# Reading an antibody interface on a DUF2218 protein

A tryptophan on a helix is the landmark of this site on a DUF2218 domain-containing protein from Pseudomonadota. The site also holds histidines, charged side chains and several phenylalanines. The binder is an antibody Fv. Every structure and outcome here is computed, and none comes from measurement.

Target: MPAKQAQVSTTHASRYIKRLCKHFAHKVESTWDEQQGVTDFPFGRCVMQADGAQLALHCTADDDTQLERVCWVVTDHLERFSVAVEQGDALSVEWQAA

Starting design: VH: EVQLVQSGAEVKKPGSSVKVSCKASGGFQGVRYISWVRQAPGQGLEWMGGILLFMGETNYAQKFQGRVTITADESTSTAYMELSSLRSEDTAVYYCARTFLVGRSYYIDSWGQGTLVTVSS VL: NFMLTQPHSVSESPGKTVTISCTRSSGSIGRYSVYWYQQRPGSAPTTVIYRNNNRASGVPDRFSGSIDSSSNSASLTISGLKTEDEADYYCQSSDLASYTIVFGGGTKLTVL

Numbering runs sequentially along each chain. Binder residues are marked heavy or light, and all others belong to the target. Each mutant is compared with the parent, the best design so far.

## Mutant 1

Q: What happens to binding if we go with heavy R104I and light Y99F?

A: Predicted binding gets weaker. In the parent, heavy R104 rests against A90, and light Y99 lies against R80 and hydrogen-bonds to its backbone. Phenylalanine lacks the hydroxyl for that bond, but the mutant cannot be placed reliably on the target, and either mutation could be responsible. The parent stays.

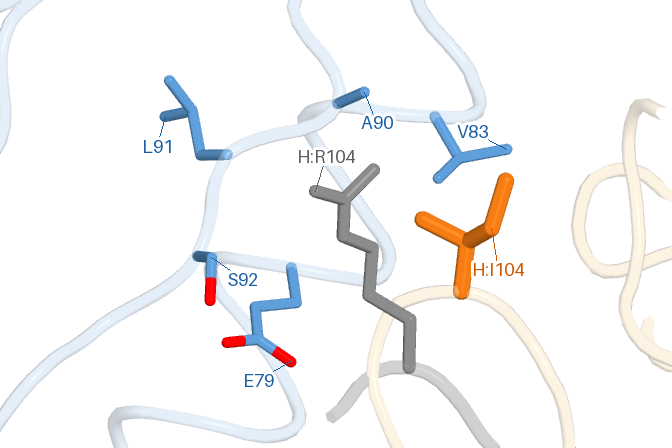
Heavy R104I near target E79, V83 and A90, with the old side chain gray, the new one orange and target residues blue. Only one of the repeated predictions is pictured each time, with dashes for its possible hydrogen bonds; the text follows the consensus of the predictions, so the two can differ.

## Mutant 2

Q: Characterise the binding outcome of heavy E57L.

A: Severely impaired binding is predicted. Heavy E57 hydrogen-bonds to H23 and H77, which a leucine side chain cannot do. No dependable bound structure emerges, but the histidines probably need a polar partner. The glutamate stays.

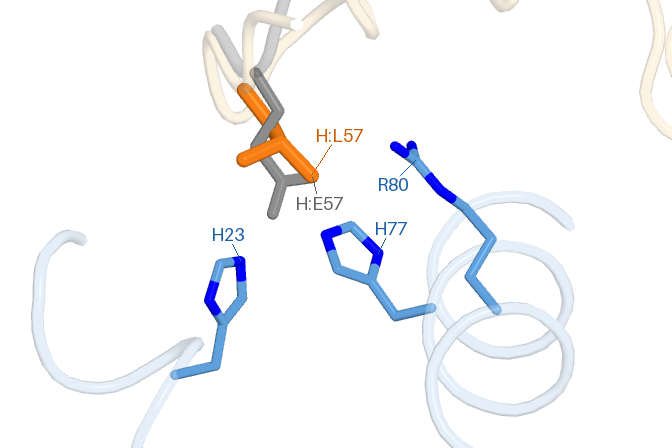
Heavy E57L with target H23, H77 and R80.

## Mutant 3

Q: Would you expect heavy G30L to destabilise the binder–target complex?

A: No, the complex is predicted to be stabilised. Heavy G30, in CDR-H1, has no lasting contact with the target, whereas leucine just reaches T65. So faint a contact explains little, and leucine may also help by making the loop less flexible. This mutant becomes the parent.

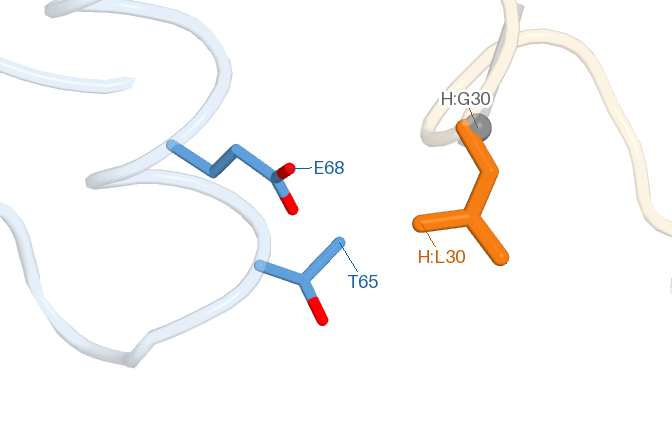
Heavy G30L with target T65 and E68.

## Mutant 4

Q: How would you characterise the impact of heavy R32V and light Y99D on the bound state?

A: The modelled bound state is destabilised. Valine keeps heavy R32's contact with W72 but loses its salt bridge to D76. Light D99 forms a salt bridge with R80 in place of the tyrosine's packing. The new ion pair apparently fails to repay what is lost, and neither mutation is kept.

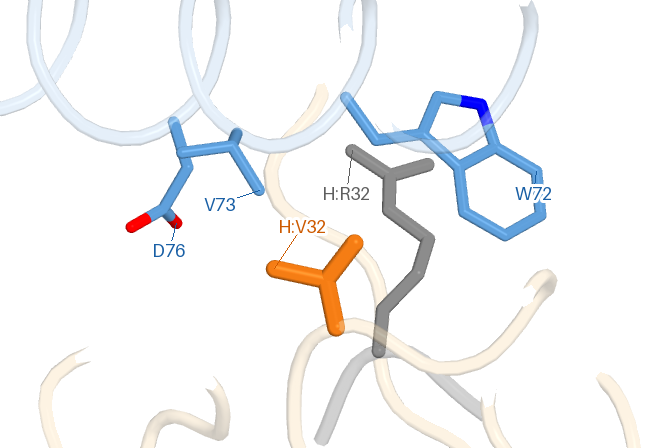
Heavy R32V with target W72, V73 and D76.

## Mutant 5

Q: What happens to binding if we go with heavy E57Q?

A: It is predicted to weaken. Glutamine is about the size of glutamate, yet it loses the hydrogen bonds to H23 and H77 and only brushes those residues and R80. This suggests that the histidines favor a charged acceptor over a neutral amide. The parent stands.

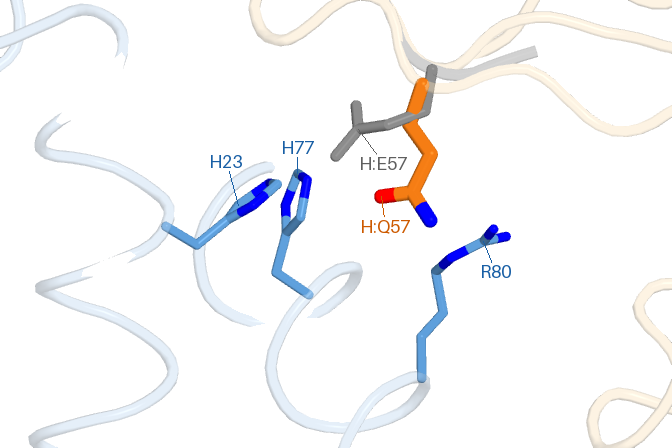
Heavy E57Q with target H23, H77 and R80.

## Mutant 6

Q: Characterise the binding outcome of heavy L52V and heavy Y106G.

A: Computed binding is impaired. Heavy L52 sits against D76, H77 and R80, which the shorter valine hardly reaches. Glycine gives up heavy Y106's faint contact with R80, and the salt bridge from heavy R32 to D76 also goes. Looser packing on this helix is a plausible cause, though the mutations are not tested separately. Both are dropped.

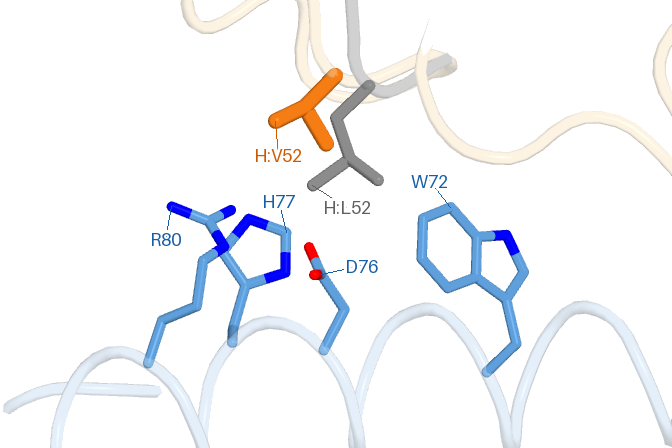
Heavy L52V with target W72, D76, H77 and R80.

## Mutant 7

Q: Would you expect heavy L52N to destabilise the complex?

A: Yes, strong destabilisation is predicted. A polar amide replaces the leucine that lies against D76, H77 and R80. The mutant yields no trustworthy pose, so the reason is an inference: covering an amide costs energy unless it finds hydrogen-bond partners. Leucine stays.

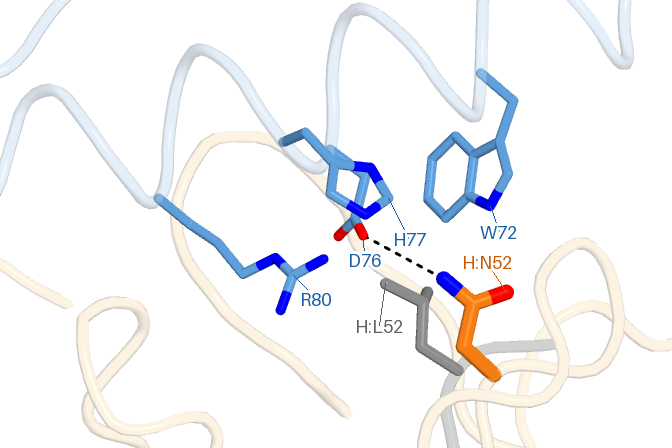
Heavy L52N with target W72, D76, H77 and R80.

## Mutant 8

Q: How would you characterise the impact of heavy R32P and heavy Y106L on the bound state?

A: The bound state is predicted to be stabilised. Proline still lies against W72 but forfeits the salt bridge to D76, and leucine loses the tyrosine's slight touch on R80. Elsewhere, heavy L30 settles against T65, while heavy E57 gains a salt bridge to R80 but comes close to the like-charged D76. These mixed changes do not clearly explain the gain. Both mutations pass into the new parent.

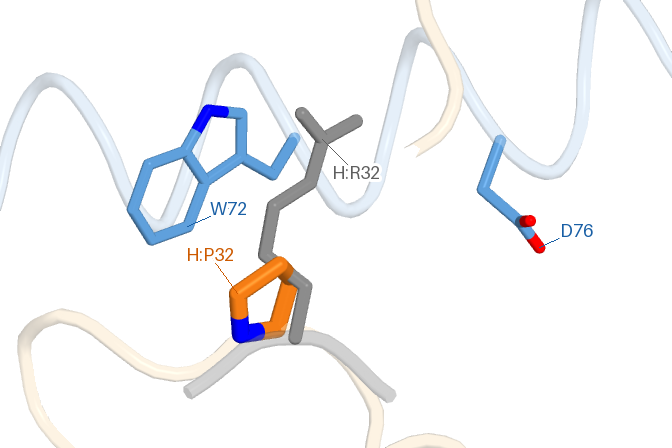
Heavy R32P with target W72 and D76.

## Mutant 9

Q: What happens to binding if we go with heavy P32R and light S98R?

A: Modelled binding gets weaker. The restored heavy R32 keeps proline's contact with W72, but now pairs with E68 instead of D76. Neither serine nor arginine at light 98 holds a target contact, and heavy L52 slips off D76. An added salt bridge is evidently no guarantee of improvement. The parent stays.

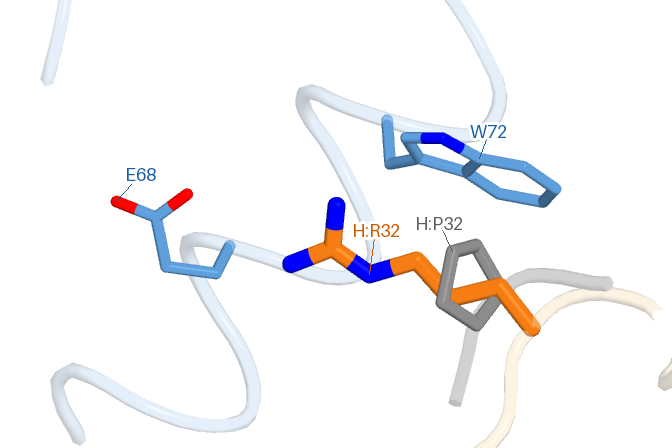
Heavy P32R with target E68 and W72.

## Mutant 10

Q: Characterise the binding outcome of heavy F28W and heavy F54I.

A: Predicted binding is greatly impaired. Either aromatic at heavy 28 only grazes R69. Heavy F54 nestles among K27, V28, F41, P42 and F43, with its backbone hydrogen-bonded to K27. Isoleucine retains only F43 from that group and shifts toward R69 and V73, while heavy M55 takes over the backbone bond. Losing the ring's broad fit is the likelier cause, although it is not isolated. Neither mutation is kept.

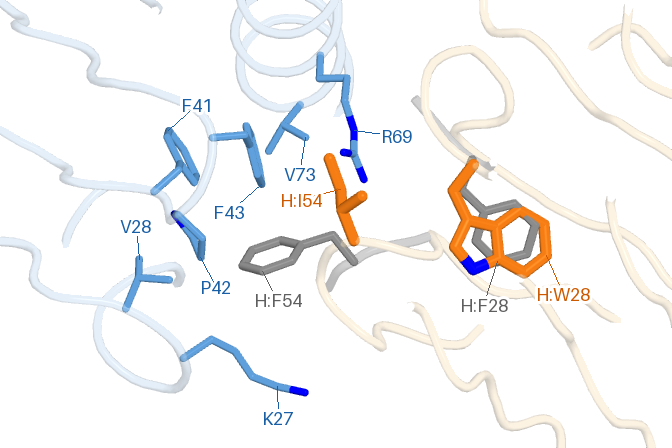
Heavy F54I and heavy F28W with target K27, F41, F43, R69 and V73.

## Mutant 11

Q: Would you expect heavy F100L and heavy G103P to destabilise the complex?

A: Yes, the computed complex is much less stable. Leucine meets W72 as heavy F100 does, and proline exchanges glycine's marginal contacts with E79 and S92 for equally faint ones with S92 and V93. Among other losses, the backbone of neighbouring heavy R104 no longer hydrogen-bonds to E79. Proline may deny CDR-H3 a shape that glycine allows. The parent stands.

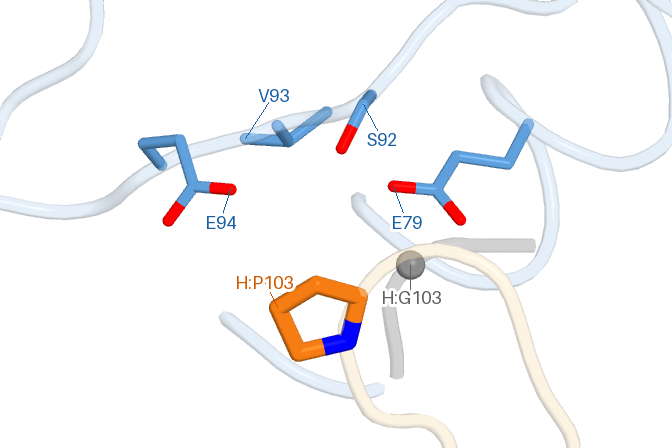
Heavy G103P with target E79, S92, V93 and E94.

## Mutant 12

Q: How would you characterise the impact of heavy M55V and heavy E57I on the bound state?

A: The predicted bound state is badly destabilised. In the parent, heavy M55 lies against F24 and K27, and heavy E57 bonds with H23, H77 and R80. Valine has less reach, and isoleucine cannot supply those polar bonds. No reliable pose is available, but the result agrees with the other replacements of this glutamate. Both mutations are dropped.

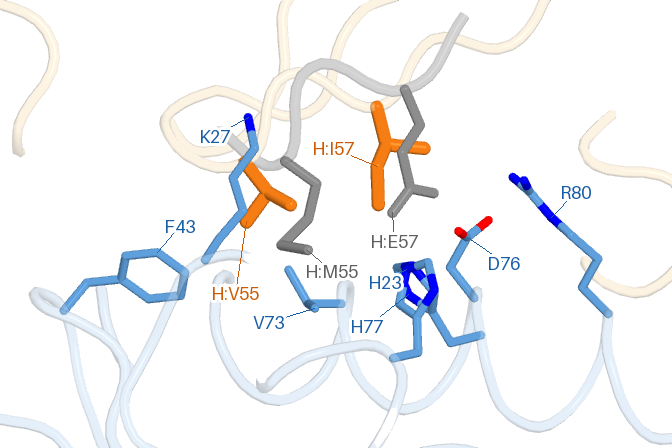
Heavy E57I and heavy M55V with target H23, K27, H77 and R80.

## Mutant 13

Q: What happens to binding if we go with heavy Q29F and light Y99E?

A: Binding is expected to weaken. Phenylalanine extends heavy Q29's contact with T65 to F43, Q66 and R69. Light E99 gains a salt bridge to R80 but loses the tyrosine's hydrogen bond and packing with D76. An acid near D76 may be costly, which would also fit mutant 4, though neither case isolates it. The parent stays.

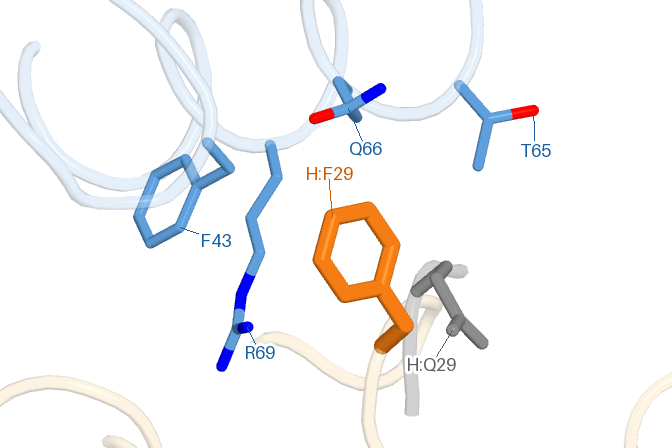
Heavy Q29F with target F43, T65, Q66 and R69.

## Mutant 14

Q: Characterise the binding outcome of heavy L52R and heavy M55I.

A: Sharply impaired binding is predicted. Where leucine simply rests on D76, heavy R52 forms a salt bridge, but it also brings positive charge close to R80. Isoleucine keeps methionine's contact with F24 and loses K27, as does neighbouring heavy F54. Repulsion and a looser hold on K27 may both contribute. Neither mutation is kept.

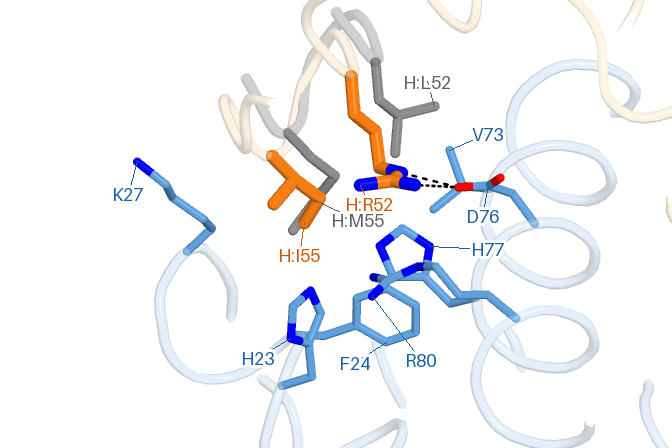
Heavy M55I and heavy L52R with target F24, K27, D76 and R80.

## Mutant 15

Q: Would you expect heavy L30G and heavy R104G to destabilise the complex?

A: Yes, the modelled complex is less stable. Glycine at heavy 30 gives up leucine's contact with T65. Glycine at heavy 104 keeps its backbone bond to E79, but loses arginine's packing against E79, A90 and L91 and its hydrogen bond to the A90 backbone. Both side chains plausibly earn their place, and both stay.

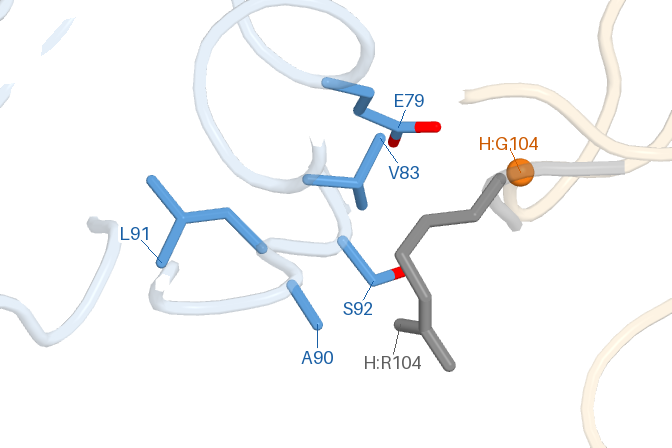
Heavy R104G with target E79, A90 and L91.

## Mutant 16

Q: How would you characterise the impact of heavy P32R and heavy Y33A on the bound state?

A: The bound state is predicted to be greatly stabilised. Arginine keeps proline's contact with W72 and adds packing and a salt bridge with D76. Heavy F54 gains V73 and heavy M55 gains H23 and H77, although heavy E57 loses its bridge to R80 and heavy F100 leaves W72.

Heavy 33 has no persistent target contact before or after. Since the same arginine pairs with E68 in mutant 9, removing the bulky tyrosine may let the loops seat differently. That remains an inference, as mutant 9 also alters the light chain. This mutant becomes the parent.

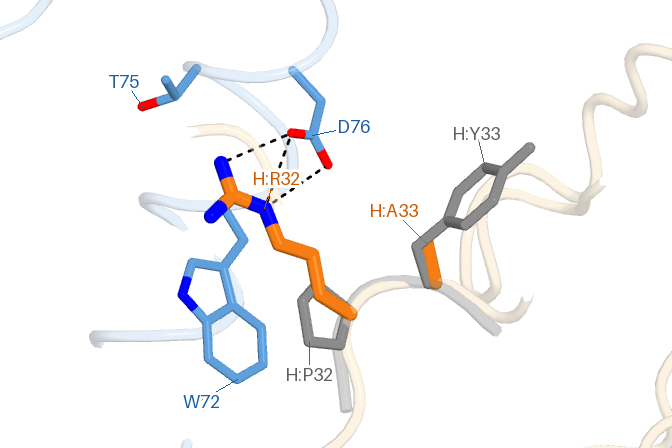
Heavy P32R and heavy Y33A with target W72, T75 and D76.

## Mutant 17

Q: What happens to binding if we go with heavy R32D and heavy R104G?

A: Predicted binding gets much weaker. Aspartate still touches W72 but cannot form a salt bridge with the acidic D76. Glycine again removes heavy R104's hold on A90 and L91, leaving the backbone bond to E79. The charge reversal probably compounds that loss. The parent stands.

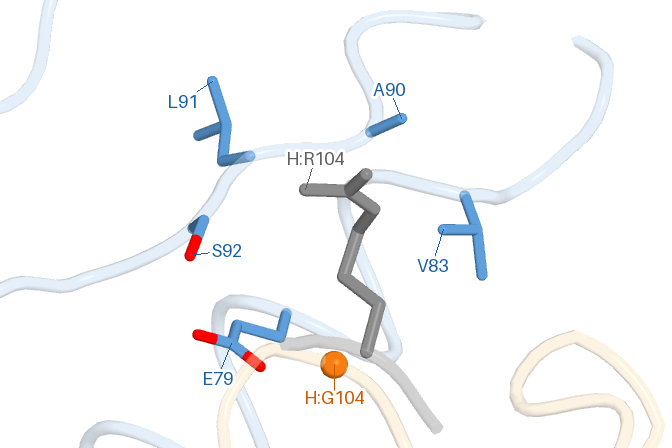
Heavy R104G with target E79, V83, A90 and L91.

## Mutant 18

Q: Characterise the binding outcome of heavy Q29T and heavy R104Y.

A: Computed binding is severely impaired. Threonine preserves glutamine's contact with T65. Tyrosine lies against V83, A90, L91 and S92 and hydrogen-bonds to the backbone from A90 to S92, but it abandons E79, as does light L96. Losing E79 may matter, though the contacts do not readily explain so large a drop. The parent stays.

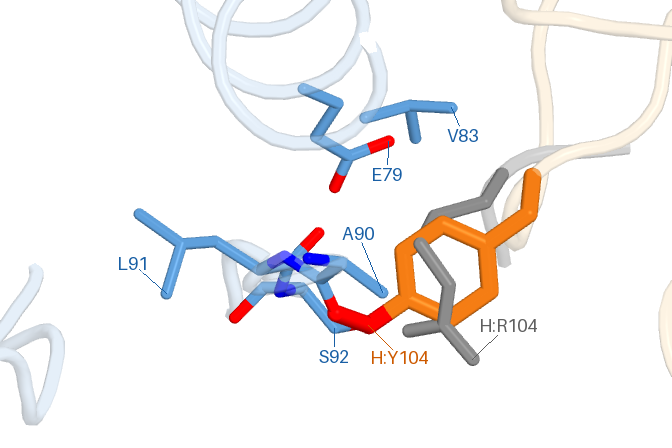
Heavy R104Y with target E79, V83, A90, L91 and S92.

## The final design and what the target wants

Mutant 16 is the best overall, with far better predicted binding than the start. It carries heavy G30L, heavy Y33A and heavy Y106L, with heavy 32 back at its original arginine.

Final design: VH: EVQLVQSGAEVKKPGSSVKVSCKASGGFQLVRAISWVRQAPGQGLEWMGGILLFMGETNYAQKFQGRVTITADESTSTAYMELSSLRSEDTAVYYCARTFLVGRSLYIDSWGQGTLVTVSS VL: NFMLTQPHSVSESPGKTVTISCTRSSGSIGRYSVYWYQQRPGSAPTTVIYRNNNRASGVPDRFSGSIDSSSNSASLTISGLKTEDEADYYCQSSDLASYTIVFGGGTKLTVL

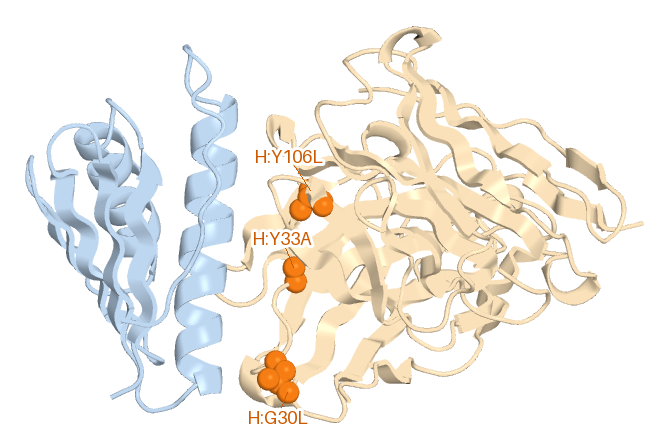
The final complex, with the target pale blue, the binder pale orange and side chains that differ from the start shown as orange spheres.

The predictions favor an interface built on CDR-H2. That means an aromatic ring at heavy 54 for the patch around K27 and F41 to F43, a long, flexible methionine at heavy 55 against F24 and K27, and glutamate at heavy 57 for H23 and H77. Leucine is preferred at heavy 52, even though it is not a main contact in the final model. Heavy 52 and heavy 57 have the firmest evidence, because each is tested alone.

Around this core, the predictions favor leucine at heavy 30, arginine at heavy 32 paired with D76 alongside a small heavy 33, and arginine at heavy 104 spanning E79 and A90. Tyrosine is retained at light 99 against R80. Heavy N59 with R80, heavy E74 with R69, and light L96 and light A97 with V83 also contribute contacts, but go untested.

The predictions argue against neutral residues at heavy 57 and shorter or polar ones at heavy 52. With less certainty, since these mutations come in pairs, they also disfavor β-branched residues at heavy 54 and heavy 55, proline at heavy 103, and acids at heavy 32 or light 99.